Antibody Fv variants against a Rhizobiaceae BadM/Rrf2 family transcriptional regulator

Target, a BadM/Rrf2 family transcriptional regulator: MEWTIHCCVTLAALPRSEFLSTRELAELYGLPKEYLSKAMQALSRARLLDKAMGPTGGYRLARPDSDINVLDIVEAIEGRAPLFTGTGLGRRSNERSDEGPDCPLNQVMMRADEAWRKVMREVTIKDLRLSAENKGQGS

Starting Fv, with heavy (HC) and light (LC) chains each numbered sequentially: VH: EVQLVQSGAEVKKPGSSVKVSCKASGYTYPIDYIHWVRQAPGQGLEWIGEILLGVARTKYNQKFKDRATLTVDKSTSTAYMELSSLRSEDTAVYYCARMPAITQSDGFDVWGQGTLVTVSS VL: DIQMTQSPSSVSASVGDRVTITCKASQSIGTDLAWYQQKPGKSPKLLIYKVGNLYSGVPSRFSDSGSGTDFTLTISSLQPEDFATYFCQQSYSLPLTFGGGTKVEIK

Here is the predicted structure of the unmutated complex.
């Protein structure tokens, strides 16, 4: 997840005419290409990335970096399911239990999920890029 | 902070080649551009090309495409510009300059000190 | 290629004077313009980028304006250290191109 977000910041930093391949992105971060390949495809299916074919092809952001938030990326990779999806605490698989919508533990986890999603929705790829600019010395 | 230090002045004969180095210190960010720009004596600035450091992707001014080669050695943080088939009109100060992609400023915020290349018979 | 034309080629002015330098692009470049200062024997220094964005550490007496094809750099009150040559540069398309320069001389 974290590396997928870094790749999006990298793509956001480049001119709109520049595409980077999965291989090039993997080289930049010293990662196995296979780790990124599925993530890049998922982002493209979610229309967060444009793909160009050919030897100079690859990926770029499909929309301005101010229009893509961290939650968009997380949901494209992991889906929209709540953090606590019924295989969590106090439950075993598909059995009926006290963990229905009104269960106190389920209500706490739903509030935590909502809070977490709110934080991620408020942070855009542009915000992360500007933060990297302010701290982007070294390594 | 970030500094670009270039190799020393060179005197070359027509038809030969020159390779100017540009060593970066005090940073690494994998998506910075190094641009090469030259200035003939008493004249303005002329863009030669750019290299995207992390992937060594290059673009050239069409005027120089057949004679200029931009490379990078990531292990030493050094960019290189090689110009072949030198002519007297290639006499100039050659600069490397950084354009940090992350800022999206499109400005050259750090410049090397310049390398004088003199081409004379 | 986008041709950048600066005027005047030189100007003589006194300390405290307001100096204005113009830059014209051969086609619209939006606001994709930067200004540089170069002193004799030295590398250029970035002053302003993308019209209106003063680079860090540059004195506030430097400002610019314009969009499309017509741009100006203004020094509101010339100081002795402002003796230099000034260049505009478009970043709209490759090849990147510079104006011919304006030499500011102090009387």
């Amino acid at each position: 997840m974290e590396w997928t977000i870094h790749c999006c910041v990298t793509l956001a930093a480049l001119p709109r005419s520049e595409f980077l391949s999965t291989r090039e992105l993997a080289e930049l971060y010293g990662l196995p290409k296979e780790y990124l390949s599925k993530a890049m495809q998922a982002l493209s299916r979610a229309r967060l990335l444009d793909k160009a074919m050919g030897p100079t092809g690859g990926y770029r952001l499909a929309r301005p970096d101010s229009d893509i938030n961290v939650l968009d990326i997380v949901e494209a990779i992991e889906g929209r399911a709540p953090l606590f999806t019924g295989t969590g605490l106090g439950r075993r698989s598909n059995e009926r239990s006290d963990e229905g919508p009104d269960c106190p533990l389920n209500q706490v986890m739903m509030r935590a999920d909502e809070a977490w999603r709110k934080v991620m929705r408020e942070v855009t790829i542009k915000d992360l890029r500007l933060s990297a600019e302010n701290k982007g010395q070294g390594s | 902070e970030v500094q670009l230090v270039q190799s020393g002045a060179e005197v070359k004969k027509p038809g030969s080649s020159v390779k100017v180095s540009c060593k970066a210190s005090g940073y690494t960010y994998p998506i910075d551009y190094i641009h090469w720009v030259r200035q003939a004596p008493g004249q303005g600035l002329e863009w030669i090309g750019e290299i995207l450091l992390g992937v060594a992707r290059t673009k050239y001014n069409q005027k120089f495409k057949d004679r200029a080669t931009l490379t990078v050695d990531k292990s030493t943080s050094t960019a290189y510009m090689e110009l072949s088939s030198l002519r007297s009109e290639d006499t100039a100060v050659y600069y490397c300059a950084r354009m940090p992609a992350i800022t999206q400023s499109d400005g050259f915020d750090v410049w090397g000190q310049g390398t004088l290349v003199t081409v004379s018979s | 290629d986008i041709q950048m034309t600066q005027s005047p080629s030189s100007v003589s002015a006194s300390v405290g004077d307001r100096v204005t330098i113009t830059c014209k692009a051969s086609q619209s470049i939006g606001t994709d313009l930067a200004w540089y200062q170069q002193k004799p024997g030295k590398s250029p220094k970035l002053l302003i980028y993308k019209v209106g964005n003063l680079y860090s550490g540059v004195p506030s007496r430097f400002s610019d304006s314009g969009s499309g094809t017509d741009f100006t750099l203004t020094i509101s009150s010339l100081q002795p250290e402002d003796f230099a040559t000034y260049f505009c540069q478009q970043s709209y398309s490759l090849p990147l191109t510079f104006g011919g320069g304006t030499k500011v001389e102090i009387k």

Every structure and effect described here was computed by structure prediction, and none was measured.

The first trial was HC R57K + D106Y, and with it the binder was predicted to bind far more tightly. In CDR-H2, HC Lys57 kept the arginine's salt bridges to target Glu18 and Glu24 and its hydrogen bond to the Phe19 backbone, and also packed against both glutamates. In CDR-H3, HC Asp106 had lacked a stable contact, whereas the tyrosine lay against target Leu14 and Pro15 and hydrogen-bonded to the backbone of Ala13 and Leu14. The pose shifted, bringing HC Tyr29 to target Gly136 and HC Gln104 to target Asp65. Neither swap was tested alone, and the pair became the running best.

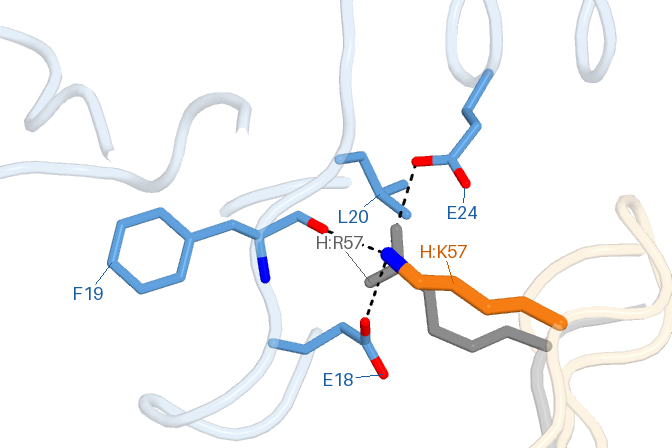
HC R57K near target Glu18, Phe19, Leu20 and Glu24, with the old side chain gray, the new one orange and target residues blue. In every panel, a dashed line is a polar contact in that particular model; the description keeps to bonds found in a majority of the models.

For predicted binding, HC K57Y + Q104Y was very harmful. The swaps removed the lysine's charge and the glutamine that had hydrogen-bonded to target Asp65, Arg129 and the Ala12 backbone. No reliable pose emerged, so the tyrosines' contacts were unknown.

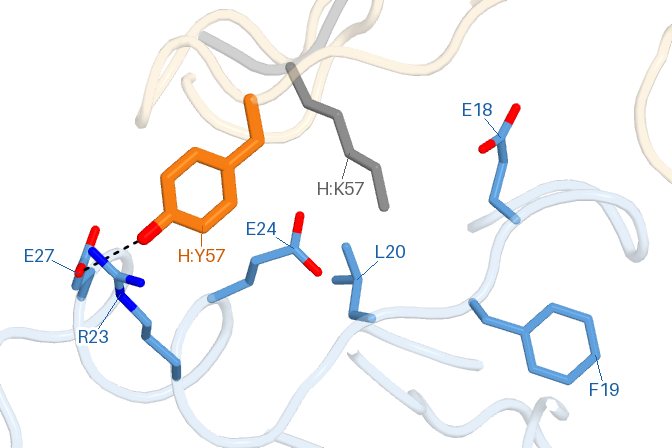
HC K57Y with target Glu18, Phe19, Leu20 and Glu24.

After HC I102V, computed affinity was reduced. The isoleucine had rested against target Arg129 and Glu133, with a hydrogen bond from its backbone to Arg129. Valine kept only the Glu133 contact, suggesting that the longer side chain helped seat CDR-H3 against this helix.

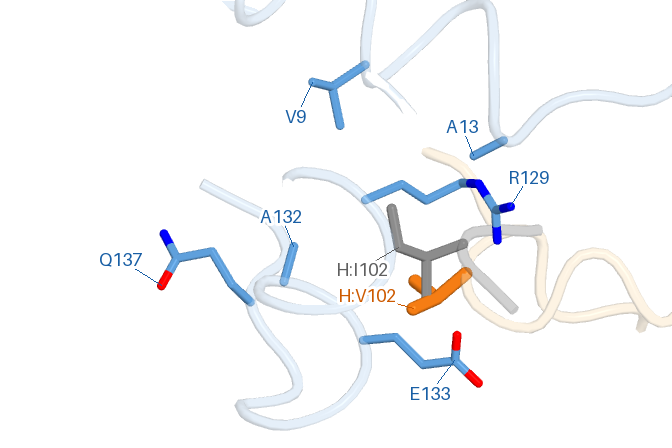
HC I102V with target Arg129, Ala132 and Glu133.

The affinity predicted for HC K57N trailed far behind that of the running best. The complex could not be modelled with confidence. Asparagine, being short and neutral, presumably could not replace a lysine that had bridged target Glu18 and Glu24.

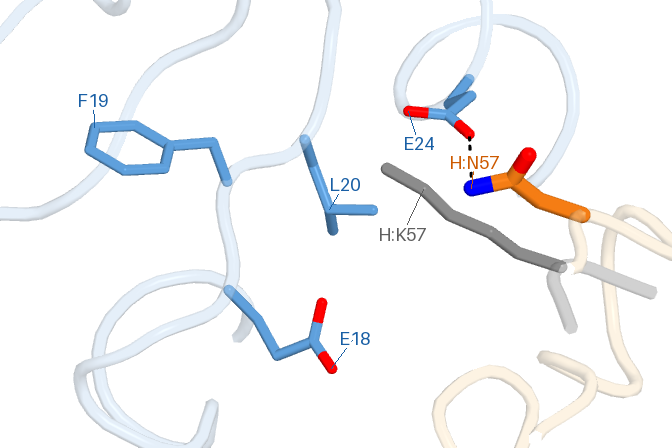
HC K57N beside target Glu18, Phe19, Leu20 and Glu24.

With HC V55G, the binder was expected to bind much more loosely. The valine had leaned on target Glu24, Glu27 and Leu28, and the variant gave no dependable pose. Glycine removed that packing surface and may also have made CDR-H2 too flexible.

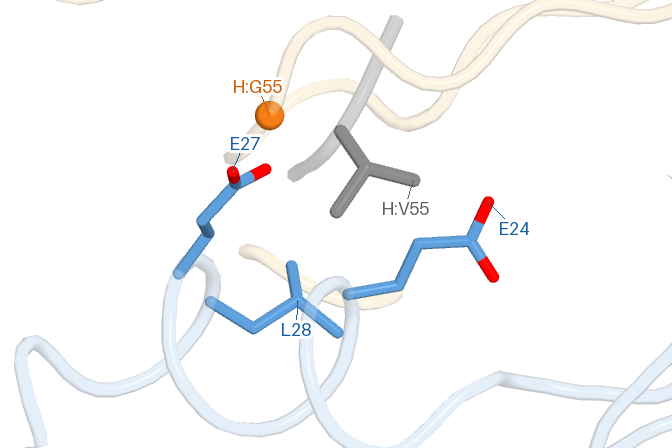
HC V55G facing target Glu24, Glu27 and Leu28.

HC T103Y + Y106R was highly damaging to modelled binding. Neither new residue held a lasting contact, so the threonine's packing against target Glu133 disappeared, as did HC Tyr106's hold on target Ala13, Leu14 and Pro15. HC Ile102 also let go of target Arg129, and HC Gln104 of target Asp65, which pointed to a wider disturbance of CDR-H3.

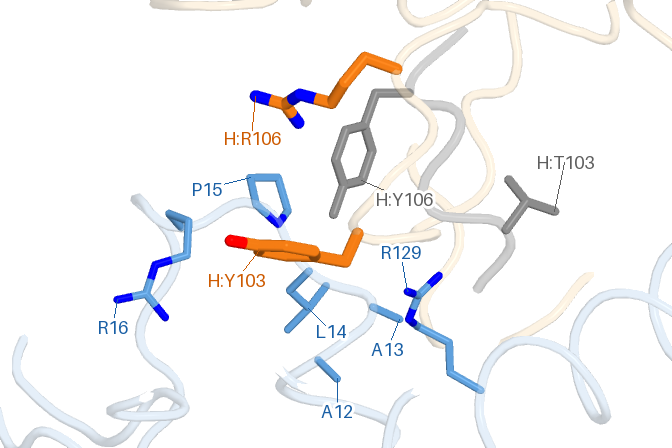
HC T103Y + Y106R, with the old binder laid onto the new pose, near target Ala13, Leu14, Pro15 and Arg129.

Predicted affinity improved after HC V55I. Isoleucine met the same target residues as valine, namely Glu24, Glu27 and Leu28. No new partner explained the gain, though the extra carbon may have filled the space against the helix more snugly. This variant became the running best.

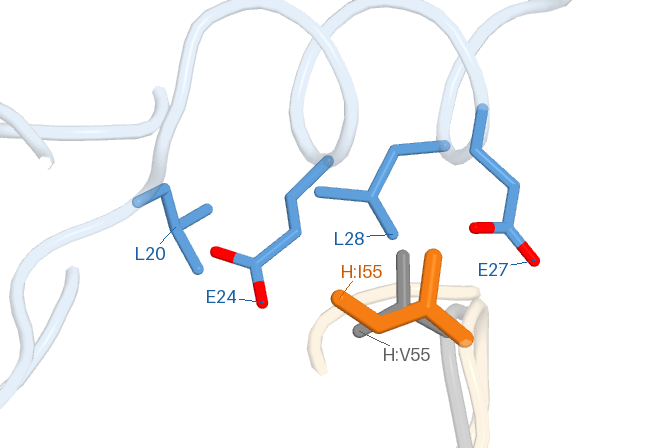
HC V55I with target Leu20, Glu24, Glu27 and Leu28.

The computed affinity of HC P100Q + T103S exceeded that of the running best. HC Pro100 had made no persistent contact, and the glutamine only grazed target Gln137. HC Ser103 traded the threonine's packing against target Glu133 for a hydrogen bond from its own backbone to target Arg129. Losing either the proline ring or the threonine branch could have let the loop settle differently. Both swaps were carried forward.

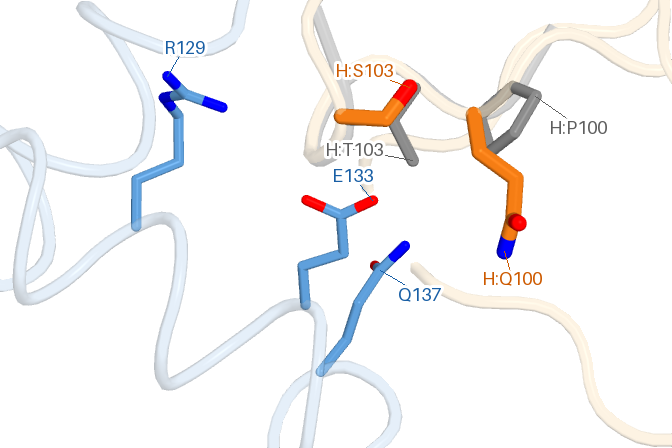
HC P100Q + T103S near target Arg129, Glu133 and Gln137.

With HC Y29E + LC L94V, the binder was predicted to bind about as before. HC Tyr29 had packed against target Gly136 and hydrogen-bonded to its backbone, while the glutamate lay against target Gln137 instead. LC Leu94 had merely brushed target Ser17, and the valine found no regular partner. These contacts appeared to tolerate change, and the running best stayed as it was.

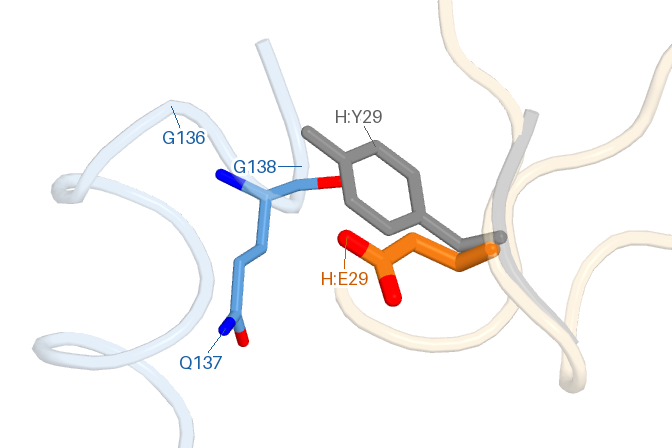
HC Y29E beside target Gly136, Gln137 and Gly138.

For modelled binding, HC S103T + S105I was essentially inconsequential. Restoring HC Thr103 exchanged the backbone bond to target Arg129 for packing against Glu133, and HC position 105 had no consistent contact as either serine or isoleucine. HC Tyr106 gained packing against target Ala13. The result hinted that HC Ser103 was not essential, and neither swap was kept.

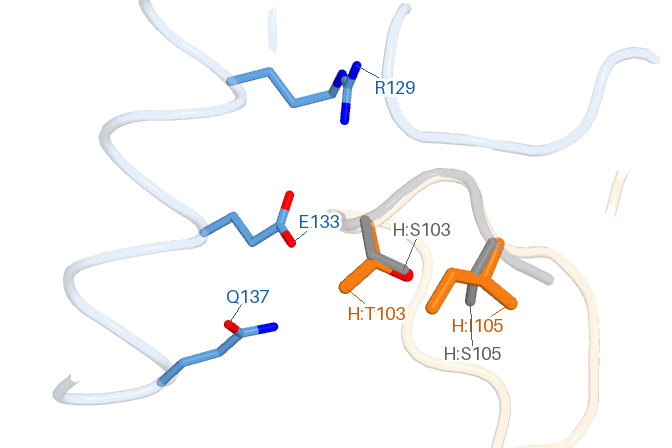
HC S103T + S105I with target Arg129, Glu133 and Gln137.

After HC Q104F + Y106W, expected affinity fell. The phenylalanine still lay against target Ala13 and Arg129 but lacked the glutamine's hydrogen bonds to Ala12, Asp65 and Arg129. The tryptophan kept the bond to the target Ala13 backbone, lost the one to Leu14, and extended its packing to Arg16. Target Arg16 also gained a salt bridge with LC Asp32 and contact with LC Tyr92, but HC Ile102 and Ser103 lost their backbone bonds to target Arg129. The new contacts apparently did not make up for the lost hydrogen bonds.

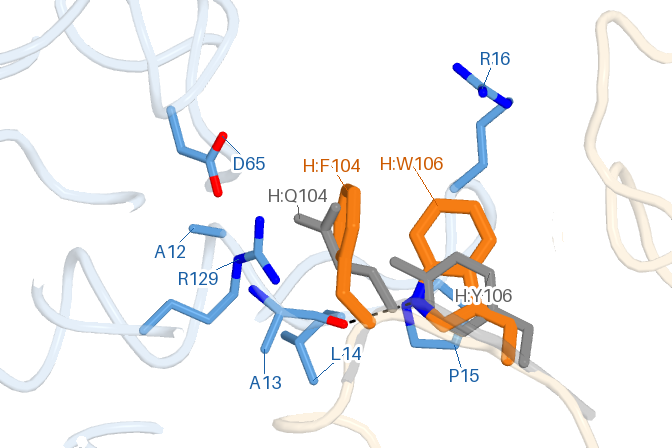
HC Q104F + Y106W among target Ala12, Ala13, Leu14, Pro15, Arg16, Asp65 and Arg129.

The affinity predicted for HC K57Y alone trailed that of the running best. Tyrosine hydrogen-bonded to target Glu18 and packed against Glu18, Leu20 and Glu24, but the lysine's salt bridges and its bond to the Phe19 backbone were gone. HC Lys59 also lost its links to target Ser17 and Glu18. This acidic patch seemed to prefer a positive charge to an aromatic ring.

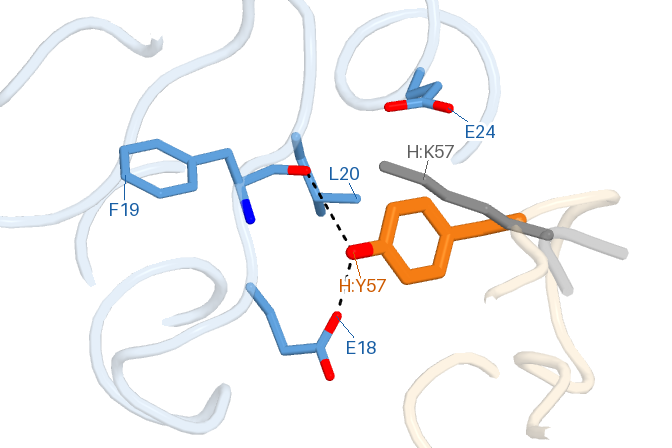
HC K57Y near target Glu18, Phe19, Leu20 and Glu24.

Once HC Y29Q + I55H was introduced, the modelled binder bound far more loosely. HC Gln29 only skimmed target Ala132 and Gly136, without the tyrosine's hydrogen bond. HC His55 hydrogen-bonded to target Glu27 but no longer covered Leu28, and HC Tyr33 and Lys57 each lost a contact with target Glu18. Since HC position 29 had tolerated glutamate, the polar histidine was the likelier cause, though it was not tested alone.

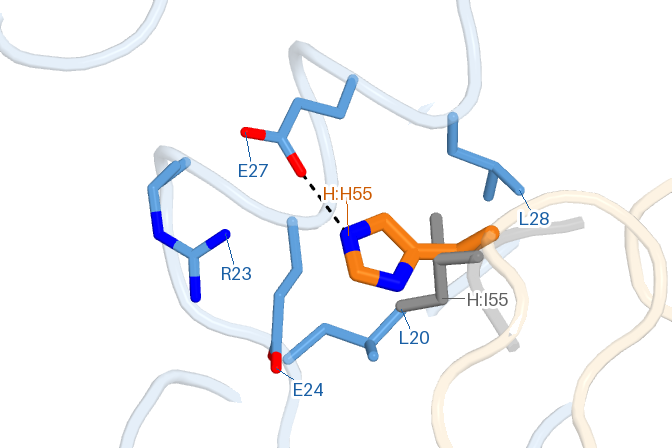
HC I55H facing target Glu24, Glu27 and Leu28.

For predicted binding, HC I55Y + K57F was severely harmful. The pose shifted, leaving HC Tyr55 against only target Leu28, while HC Phe57 took over the Glu24, Glu27 and Leu28 surface where the isoleucine had sat. The lysine's salt bridges vanished, along with hydrogen bonds from HC Tyr29, Tyr33 and Lys59 to target Gly136, Glu18 and Ser17, respectively. Added bulk and lost charge may both have contributed.

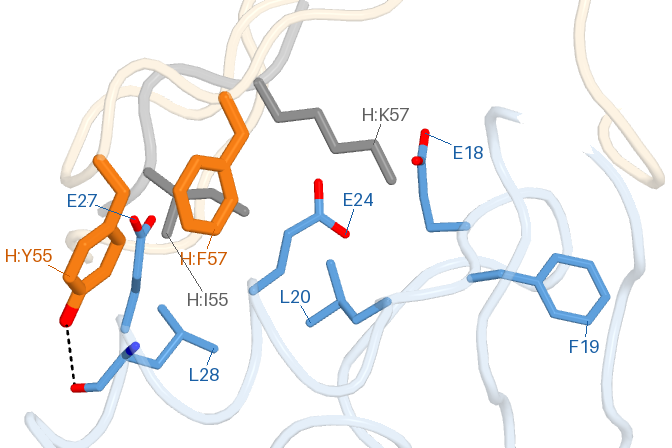
HC I55Y + K57F with target Glu18, Leu20, Glu24, Glu27 and Leu28.

The best design overall carried HC V55I + R57K + P100Q + T103S + D106Y. It had a confidently modelled interface and was predicted to bind far better than the starting Fv.

Its sequence: VH: EVQLVQSGAEVKKPGSSVKVSCKASGYTYPIDYIHWVRQAPGQGLEWIGEILLGIAKTKYNQKFKDRATLTVDKSTSTAYMELSSLRSEDTAVYYCARMQAISQSYGFDVWGQGTLVTVSS VL: DIQMTQSPSSVSASVGDRVTITCKASQSIGTDLAWYQQKPGKSPKLLIYKVGNLYSGVPSRFSDSGSGTDFTLTISSLQPEDFATYFCQQSYSLPLTFGGGTKVEIK

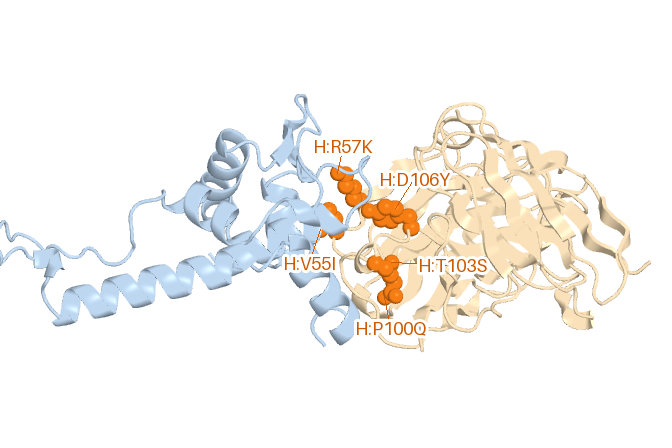
The whole final complex, with the target pale blue, the binder pale orange and side chains that differ from the start as orange spheres.

The predictions favored an interface carried by CDR-H2 and CDR-H3. In CDR-H2, they favored lysine at HC 57 to pair with target Glu18 and Glu24, with HC Lys59 alongside, and a branched aliphatic residue at HC 55, preferably isoleucine, against target Glu24, Glu27 and Leu28. In CDR-H3, the best variants had isoleucine at HC 102 against target Arg129 and a small serine or threonine at HC 103. They also had glutamine at HC 104 to hydrogen-bond with target Ala12, Asp65 and Arg129, and tyrosine at HC 106 to cover target Leu14 and Pro15 while bonding to the nearby backbone.

The predictions disfavored neutral replacements for HC Lys57 and smaller side chains at HC 55 or 102. On the evidence of paired swaps only, they also disfavored aromatic rings at HC 55, 103 or 104 and arginine or tryptophan at HC 106, while leaving some room for change at HC 29, HC 105 and LC 94.